# Substitutions in a minibinder against a LacI family regulator

The target is a LacI family DNA-binding transcriptional regulator from the Stutzerimonas stutzeri group.

Target sequence: MTTRRRRSAERVTLSDVARRAGCSLMSASRALSQPERVSDALRERVDEAVKALGYVPHPAARSLASSRSNLVAVIIPSLSNAVFVDTVEAIQRVLMPAGYEMMIGVSHYRPEEDERLLRAYLAHQPAGLLITGFERSEAARAVLASYTAPIVTLMELSER

Starting binder sequence: PPFRFASREEALEAIEFALDQLVNGPSPDDEDEIEDLLEDIIEQTDDPAVARVARIVLRQYRAR

All structures and binding outcomes described here come from computation, not from measurement.

## Mutant 1: N24D

The predicted effect of N24D on binding is a probable improvement. In the binder's first helix, N24 only grazes target P59, whereas D24 lies against target H58 and hydrogen-bonds to it. A carboxylate is a good acceptor, which may explain the gain, although the whole pose also shifts and binder E16 finds new hydrogen bonds at target S78 and S80. This mutant becomes the parent sequence, the best design so far, on which further substitutions are made.

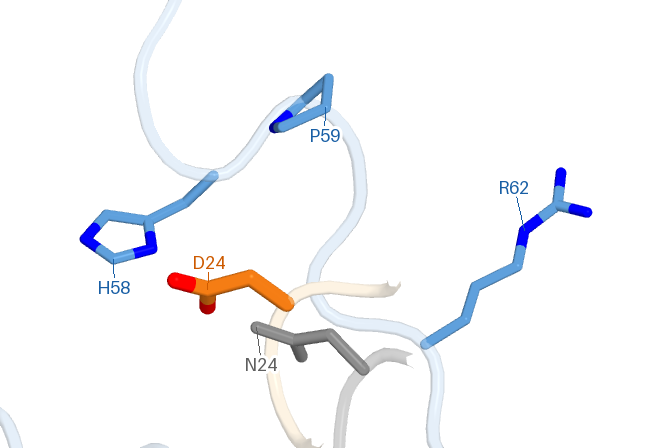
N24D near target H58, P59 and R62, with the old side chain gray, the new one orange and target residues blue. Only one of the repeated predictions is pictured each time, with dashes for its possible hydrogen bonds; a bond that most other predictions lack is treated as absent in the text.

## Mutant 2: L12Q+E13R+F17I+A63E

For this variant, we would expect much weaker binding than the parent's. No reliable pose emerges. In the parent's first helix, L12 rests on target L79 and V85, E13 pairs with target R30 and R37, and F17 covers target L25, M26 and S29; binder A63 is peripheral. Charge reversal beside arginines and lost hydrophobic surface are both plausible causes.

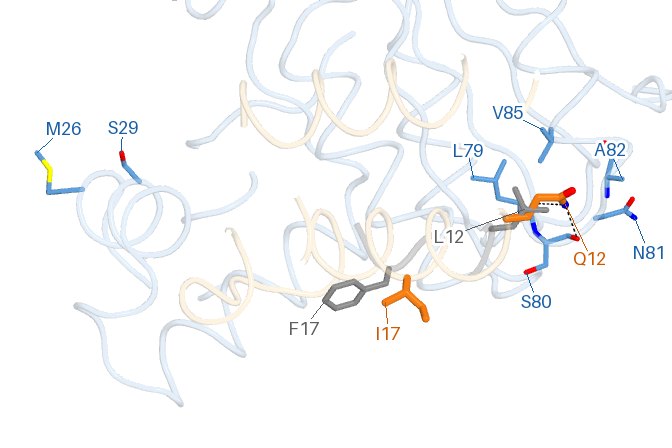
L12Q and F17I with target M26, S29, L79 and V85.

## Mutant 3: L19Y+D20E+V23I+E33D

Compared with the parent sequence, the binder carrying these substitutions shows a predicted loss of affinity. In the first helix, Y19 trades leucine's contact with target I104 for L79 and G105, while I23 leaves target L117 and Y121 for L64. Binder E20 retains target H108, and D33, in the second helix, gains a salt bridge to target R7. Disturbed hydrophobic packing may outweigh the new polar contacts, but no single substitution can be blamed.

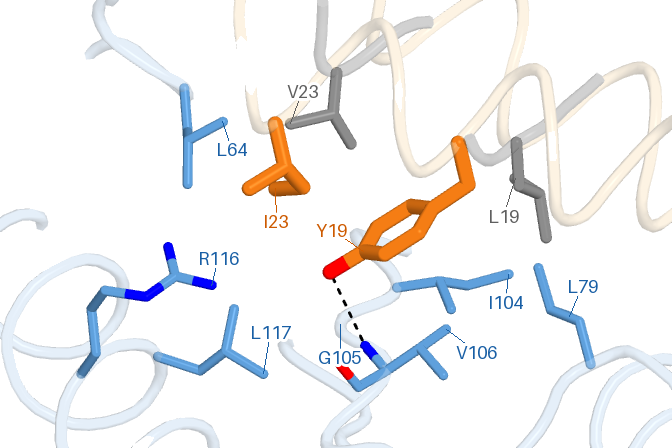
L19Y and V23I with target L64, L79, I104, V106 and L117.

## Mutant 4: L19F+D30Y+A49N+Q60A

The computed effect of this combination is a probable severe impairment, with no dependable pose. In the parent, L19 fits against target I104 and V106, D30 of the second helix hydrogen-bonds to target S15, and Q60 of the third bonds to the backbone of target I104; binder A49 makes little contact. Crowding by the new rings or loss of these hydrogen bonds could be responsible.

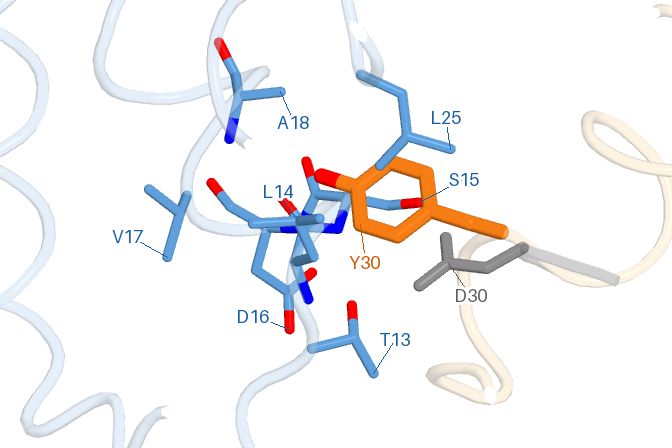
D30Y, laid onto the earlier design's pose, near target T13, L14, S15 and L25.

## Mutant 5: R8Q

We would expect the R8Q variant to bind more weakly than the parent. R8, in the binder's first helix, only brushes target A82 and V85, yet the mutant cannot be placed with confidence. Such marginal contacts do not explain the loss.

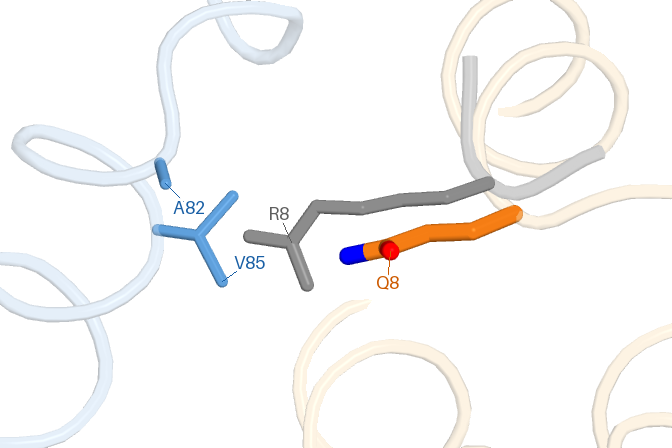
R8Q beside target A82 and V85.

## Mutant 6: E13D+L19G+D20N+I56K

Relative to the parent sequence, this binder shows a large loss of predicted affinity. Its pose is unresolved. Binder D13 has less reach toward target R30 and R37, G19 lacks the side chain that met target I104 and V106, and N20 removes the charge beside target H108. In the third helix, K56 brings charge where isoleucine lay against target Q92, M102 and I104. Any of these could contribute.

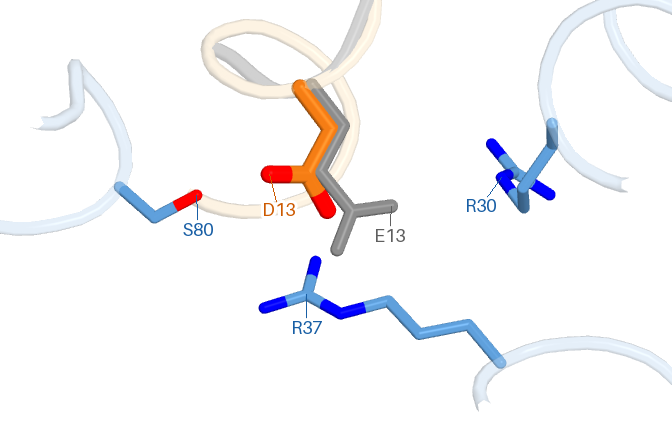
E13D, laid onto the earlier design's pose, with target R30, R37 and S80.

## Mutant 7: L12F+E13D+E16A+I56R

For this set, the prediction is a probable major impairment, again without a credible pose. Binder E16 normally hydrogen-bonds to target S78 and the backbone of L79 and S80, which an alanine side chain cannot do. The mutant also enlarges binder L12, shortens E13 and puts charge in place of I56, so the cause remains ambiguous.

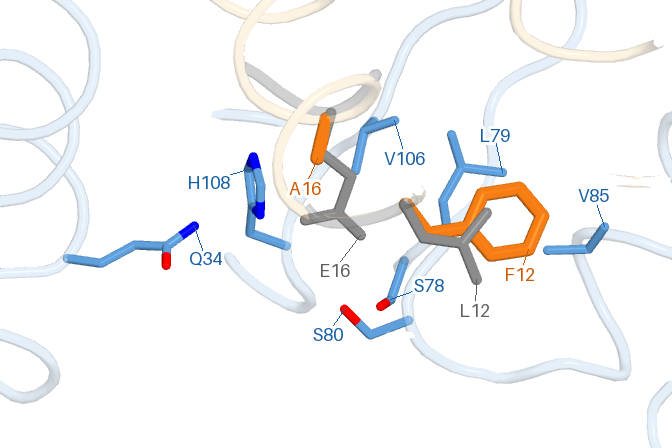
E16A and L12F, laid onto the earlier design's pose, near target S78, L79, S80 and V85.

## Mutant 8: R64V

For the R64V variant, we would expect binding on par with the parent's. The binder's terminal arginine has no lasting contact. Valine touches target R62, while binder A14 loses target M26. The terminus appears to matter little, and the parent is retained.

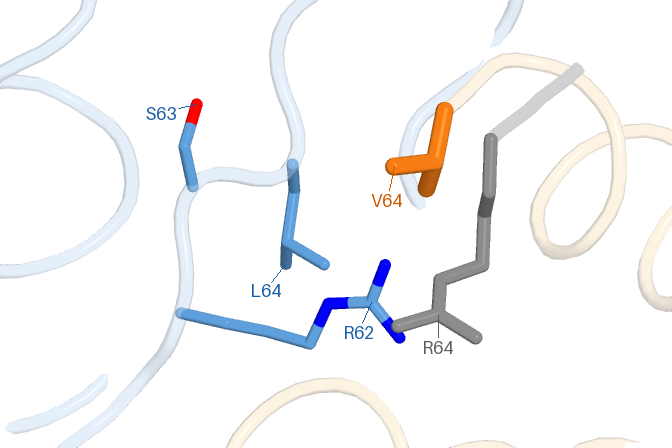
R64V near target R62, S63 and L64.

## Mutant 9: L22Y

Compared with the parent sequence, the binder carrying L22Y shows a large gain in predicted affinity. L22, in the first helix, makes no consistent contact, but tyrosine reaches target L64, M103 and Y121. Its broad ring probably buries a hydrophobic patch that leucine leaves uncovered. Binder F17 also gains target L14, and binder Q60 settles against target I104. This mutant becomes the parent sequence.

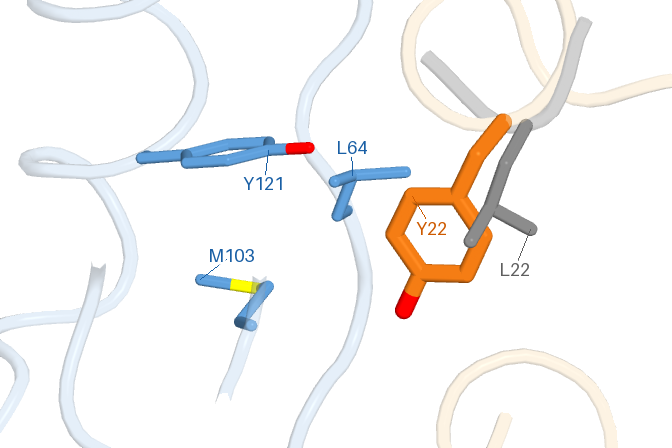
L22Y with target L64, M103 and Y121.

## Mutant 10: E33T

The modelled effect of E33T is probably negligible. From the binder's second helix, glutamate and threonine both lie against target L25, suggesting that this contact needs neither charge nor length. The parent is unchanged.

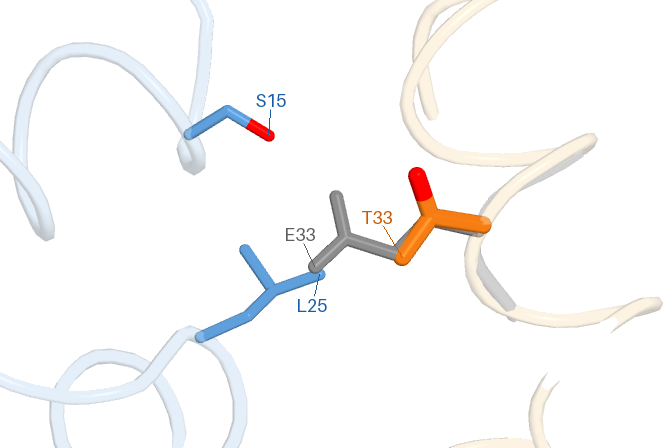
E33T near target S15 and L25.

## Mutant 11: V53W

We would expect V53W to bind more weakly than the parent. In the binder's third helix, valine touches target L79. Tryptophan extends to target I76, F84, V85 and V88 and hydrogen-bonds to the L79 backbone, but binder L12 loses target V85 and binder I56 loses target M102. The indole may be too bulky to enter without displacing its neighbors.

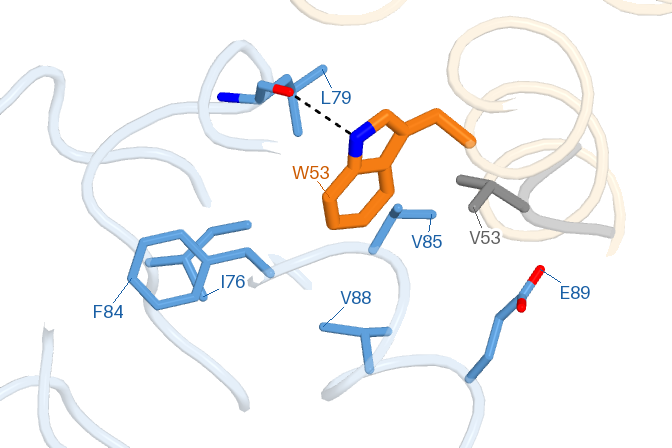
V53W with target I76, L79, F84, V85 and V88.

## Mutant 12: V53L

Against the parent sequence, the binder carrying V53L shows essentially no change in predicted affinity. Leucine keeps target L79 and adds V85 and V88. The site seems to accommodate this modest enlargement without rewarding it, and the parent keeps valine.

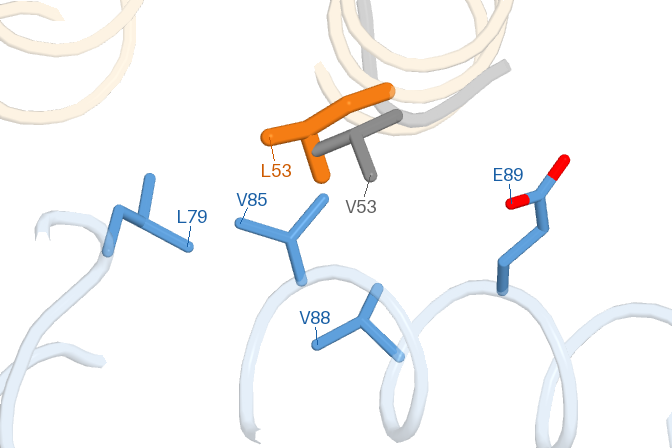
V53L with target L79, V85 and V88.

## Mutant 13: Q21M

For Q21M, the prediction is a probable draw. In the binder's first helix, glutamine skims target L14, while methionine packs against it. The nonpolar pairing is chemically reasonable but apparently adds little, and it is not carried forward.

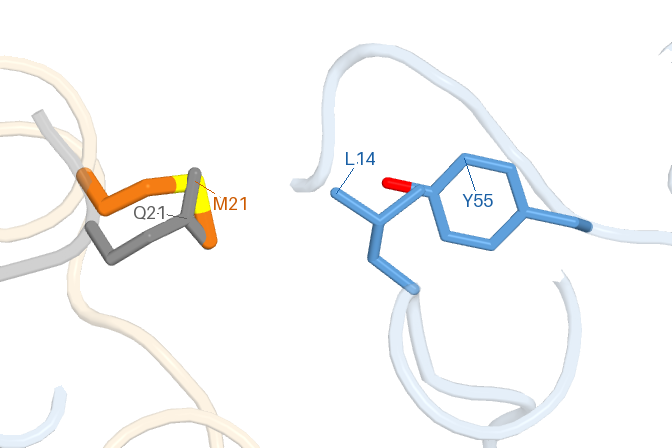
Q21M near target L14 and Y55.

## Mutant 14: D24F

For the D24F variant, we would expect far weaker binding than the parent's. By now binder D24 rests on target P59 and forms a salt bridge with target R116. Phenylalanine lies against R116 and L117 but cannot pair with the charge, and binder F17, L19 and D20 all lose contacts. Together with N24D, this suggests a preference for a small acidic side chain here.

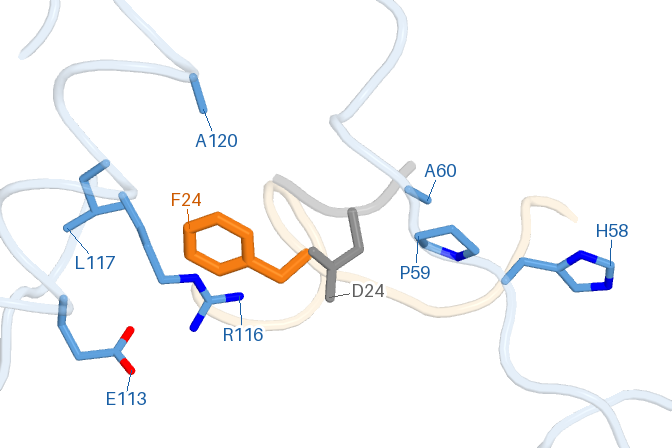
D24F with target H58, P59, R116 and L117.

## Mutant 15: P2R+G25D+E33T+V53L

Compared with the parent sequence, this binder shows a predicted gain in affinity. Binder position 2 has no steady contact before or after, and D25, in a loop, only approaches target H58 and R62. Binder T33 loosens from target L25, while L53 spans target L79, V85 and V88. E33T and V53L were each neutral alone, so the gain may come from P2R, G25D or the combination; the contacts do not settle it. All four substitutions enter the parent sequence.

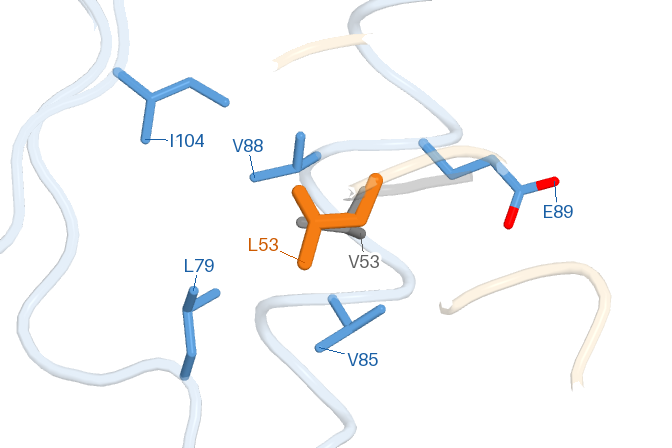
V53L with target L79, V85, V88, E89 and I104.

## Mutant 16: E13R+V23D+I56Q+Q60S

The computed effect of these substitutions is a probable severe impairment, and no trustworthy pose results. Binder R13 would face target R30 and R37, and D23 puts a carboxylate where valine met target L117 and Y121. Binder Q56 is more polar than the isoleucine against target Q92, and S60 may fall short of the target I104 backbone. Their separate costs are unknown.

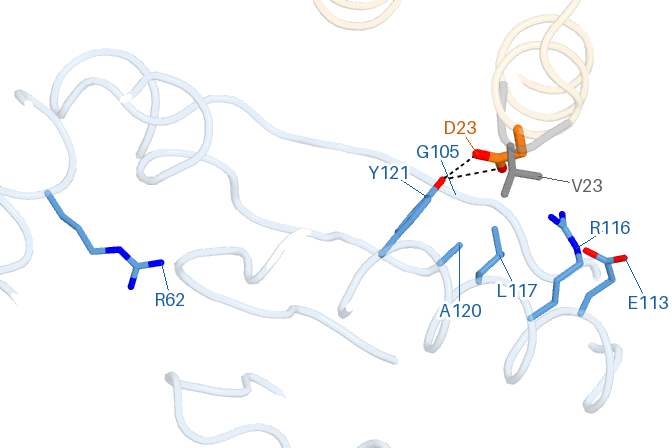
V23D near target R116, L117, A120 and Y121.

## Mutant 17: R52A

We would expect R52A to bind more weakly than the parent. From the binder's third helix, R52 lies along target E89 and forms a salt bridge with it; alanine hardly reaches it. Binder E13 also loses its bridge to target R30. Additional packing by binder V23 and I56 apparently fails to make up for the lost ion pairs.

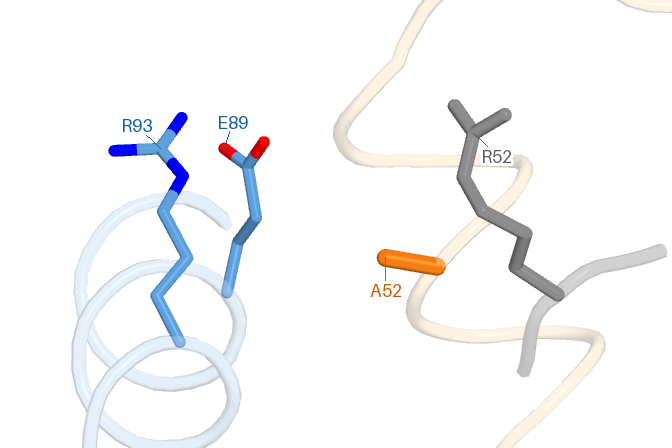
R52A near target E89 and R93.

## Mutant 18: D20E

Relative to the parent sequence, the binder carrying D20E shows a loss of predicted affinity. Binder D20 sits against target H108 and hydrogen-bonds to it. The longer glutamate pairs with target R30 instead, and binder I15 and E16 lose their hold on target L79. With charge conserved, side-chain length is the likely problem.

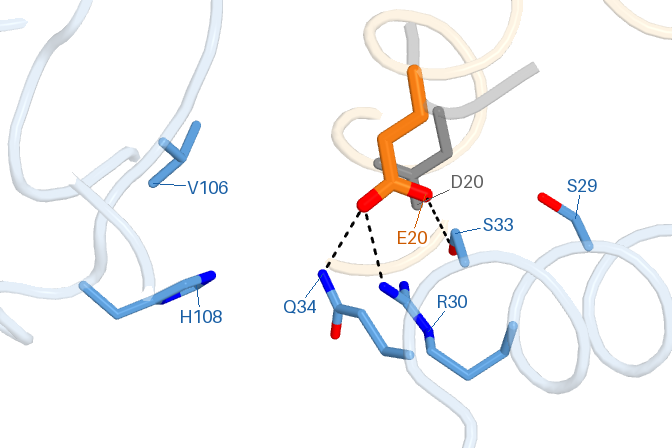
D20E with target R30, Q34 and H108.

## Mutant 19: I15V+D20G+L53I+Y61F

For this combination, the prediction is a probable impairment. Binder V15 keeps target L79, I53 keeps target L79, V85 and V88, and position 61 stays clear of the target. Binder G20, however, gives up target H108, as does binder E16. Glycine, which also tends to destabilize helices, is the likeliest cause, though it is not tested alone.

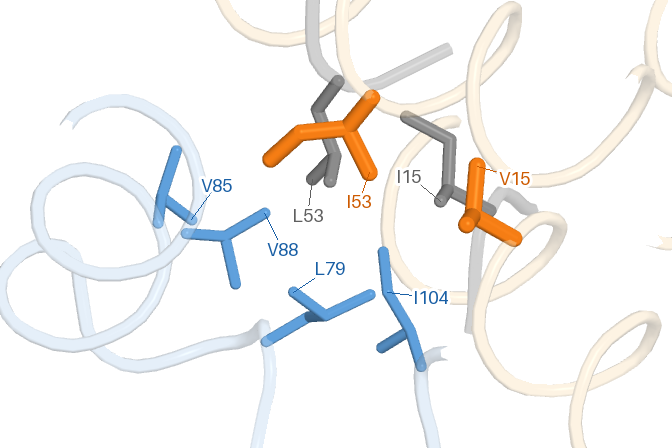
L53I and I15V with target L79, V85, V88 and I104.

## What the target asks of a binder

The best design is mutant 15, which carries P2R+L22Y+N24D+G25D+E33T+V53L relative to the start. It has a confidently modelled interface and is predicted to bind far better than the starting binder.

Final binder sequence: PRFRFASREEALEAIEFALDQYVDDPSPDDEDTIEDLLEDIIEQTDDPAVARLARIVLRQYRAR

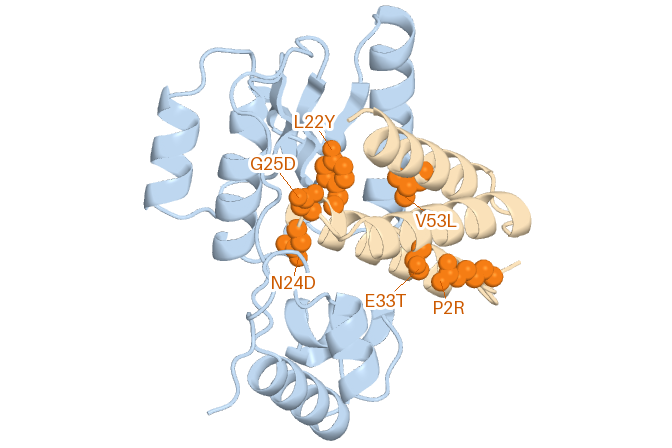
The final complex, with the target pale blue, the binder pale orange and side chains that differ from the start as orange spheres.

The predictions favor a first helix that combines hydrophobic packing with well-placed acids. The clearest preferences are tyrosine at binder position 22, against target M103 and Y121, and aspartates at 20 and 24, facing target H108 and R116. The best design also keeps binder E13 and E16 near the target's R30, R37 and L79 backbone, and nonpolar L12, I15, F17, L19 and V23 against the target, although these are changed only in groups.

In the third helix, the predictions favor arginine at 52 opposite target E89 and a modest aliphatic side chain at 53 beside target L79. Binder I56 and Q60 complete that face, and D30 in the second helix bonds to target S15. Binder positions 21, 33 and 64 tolerate the substitutions tried singly.

The changes to avoid are a bulky ring at binder position 24 or 53, a longer acid at 20, alanine at 52 and, for unclear reasons, glutamine at 8. Less certainly, the predictions disfavor positive charge at 13 and charge in place of V23 or I56. Added contacts appear to help only when the existing ones stay largely in place.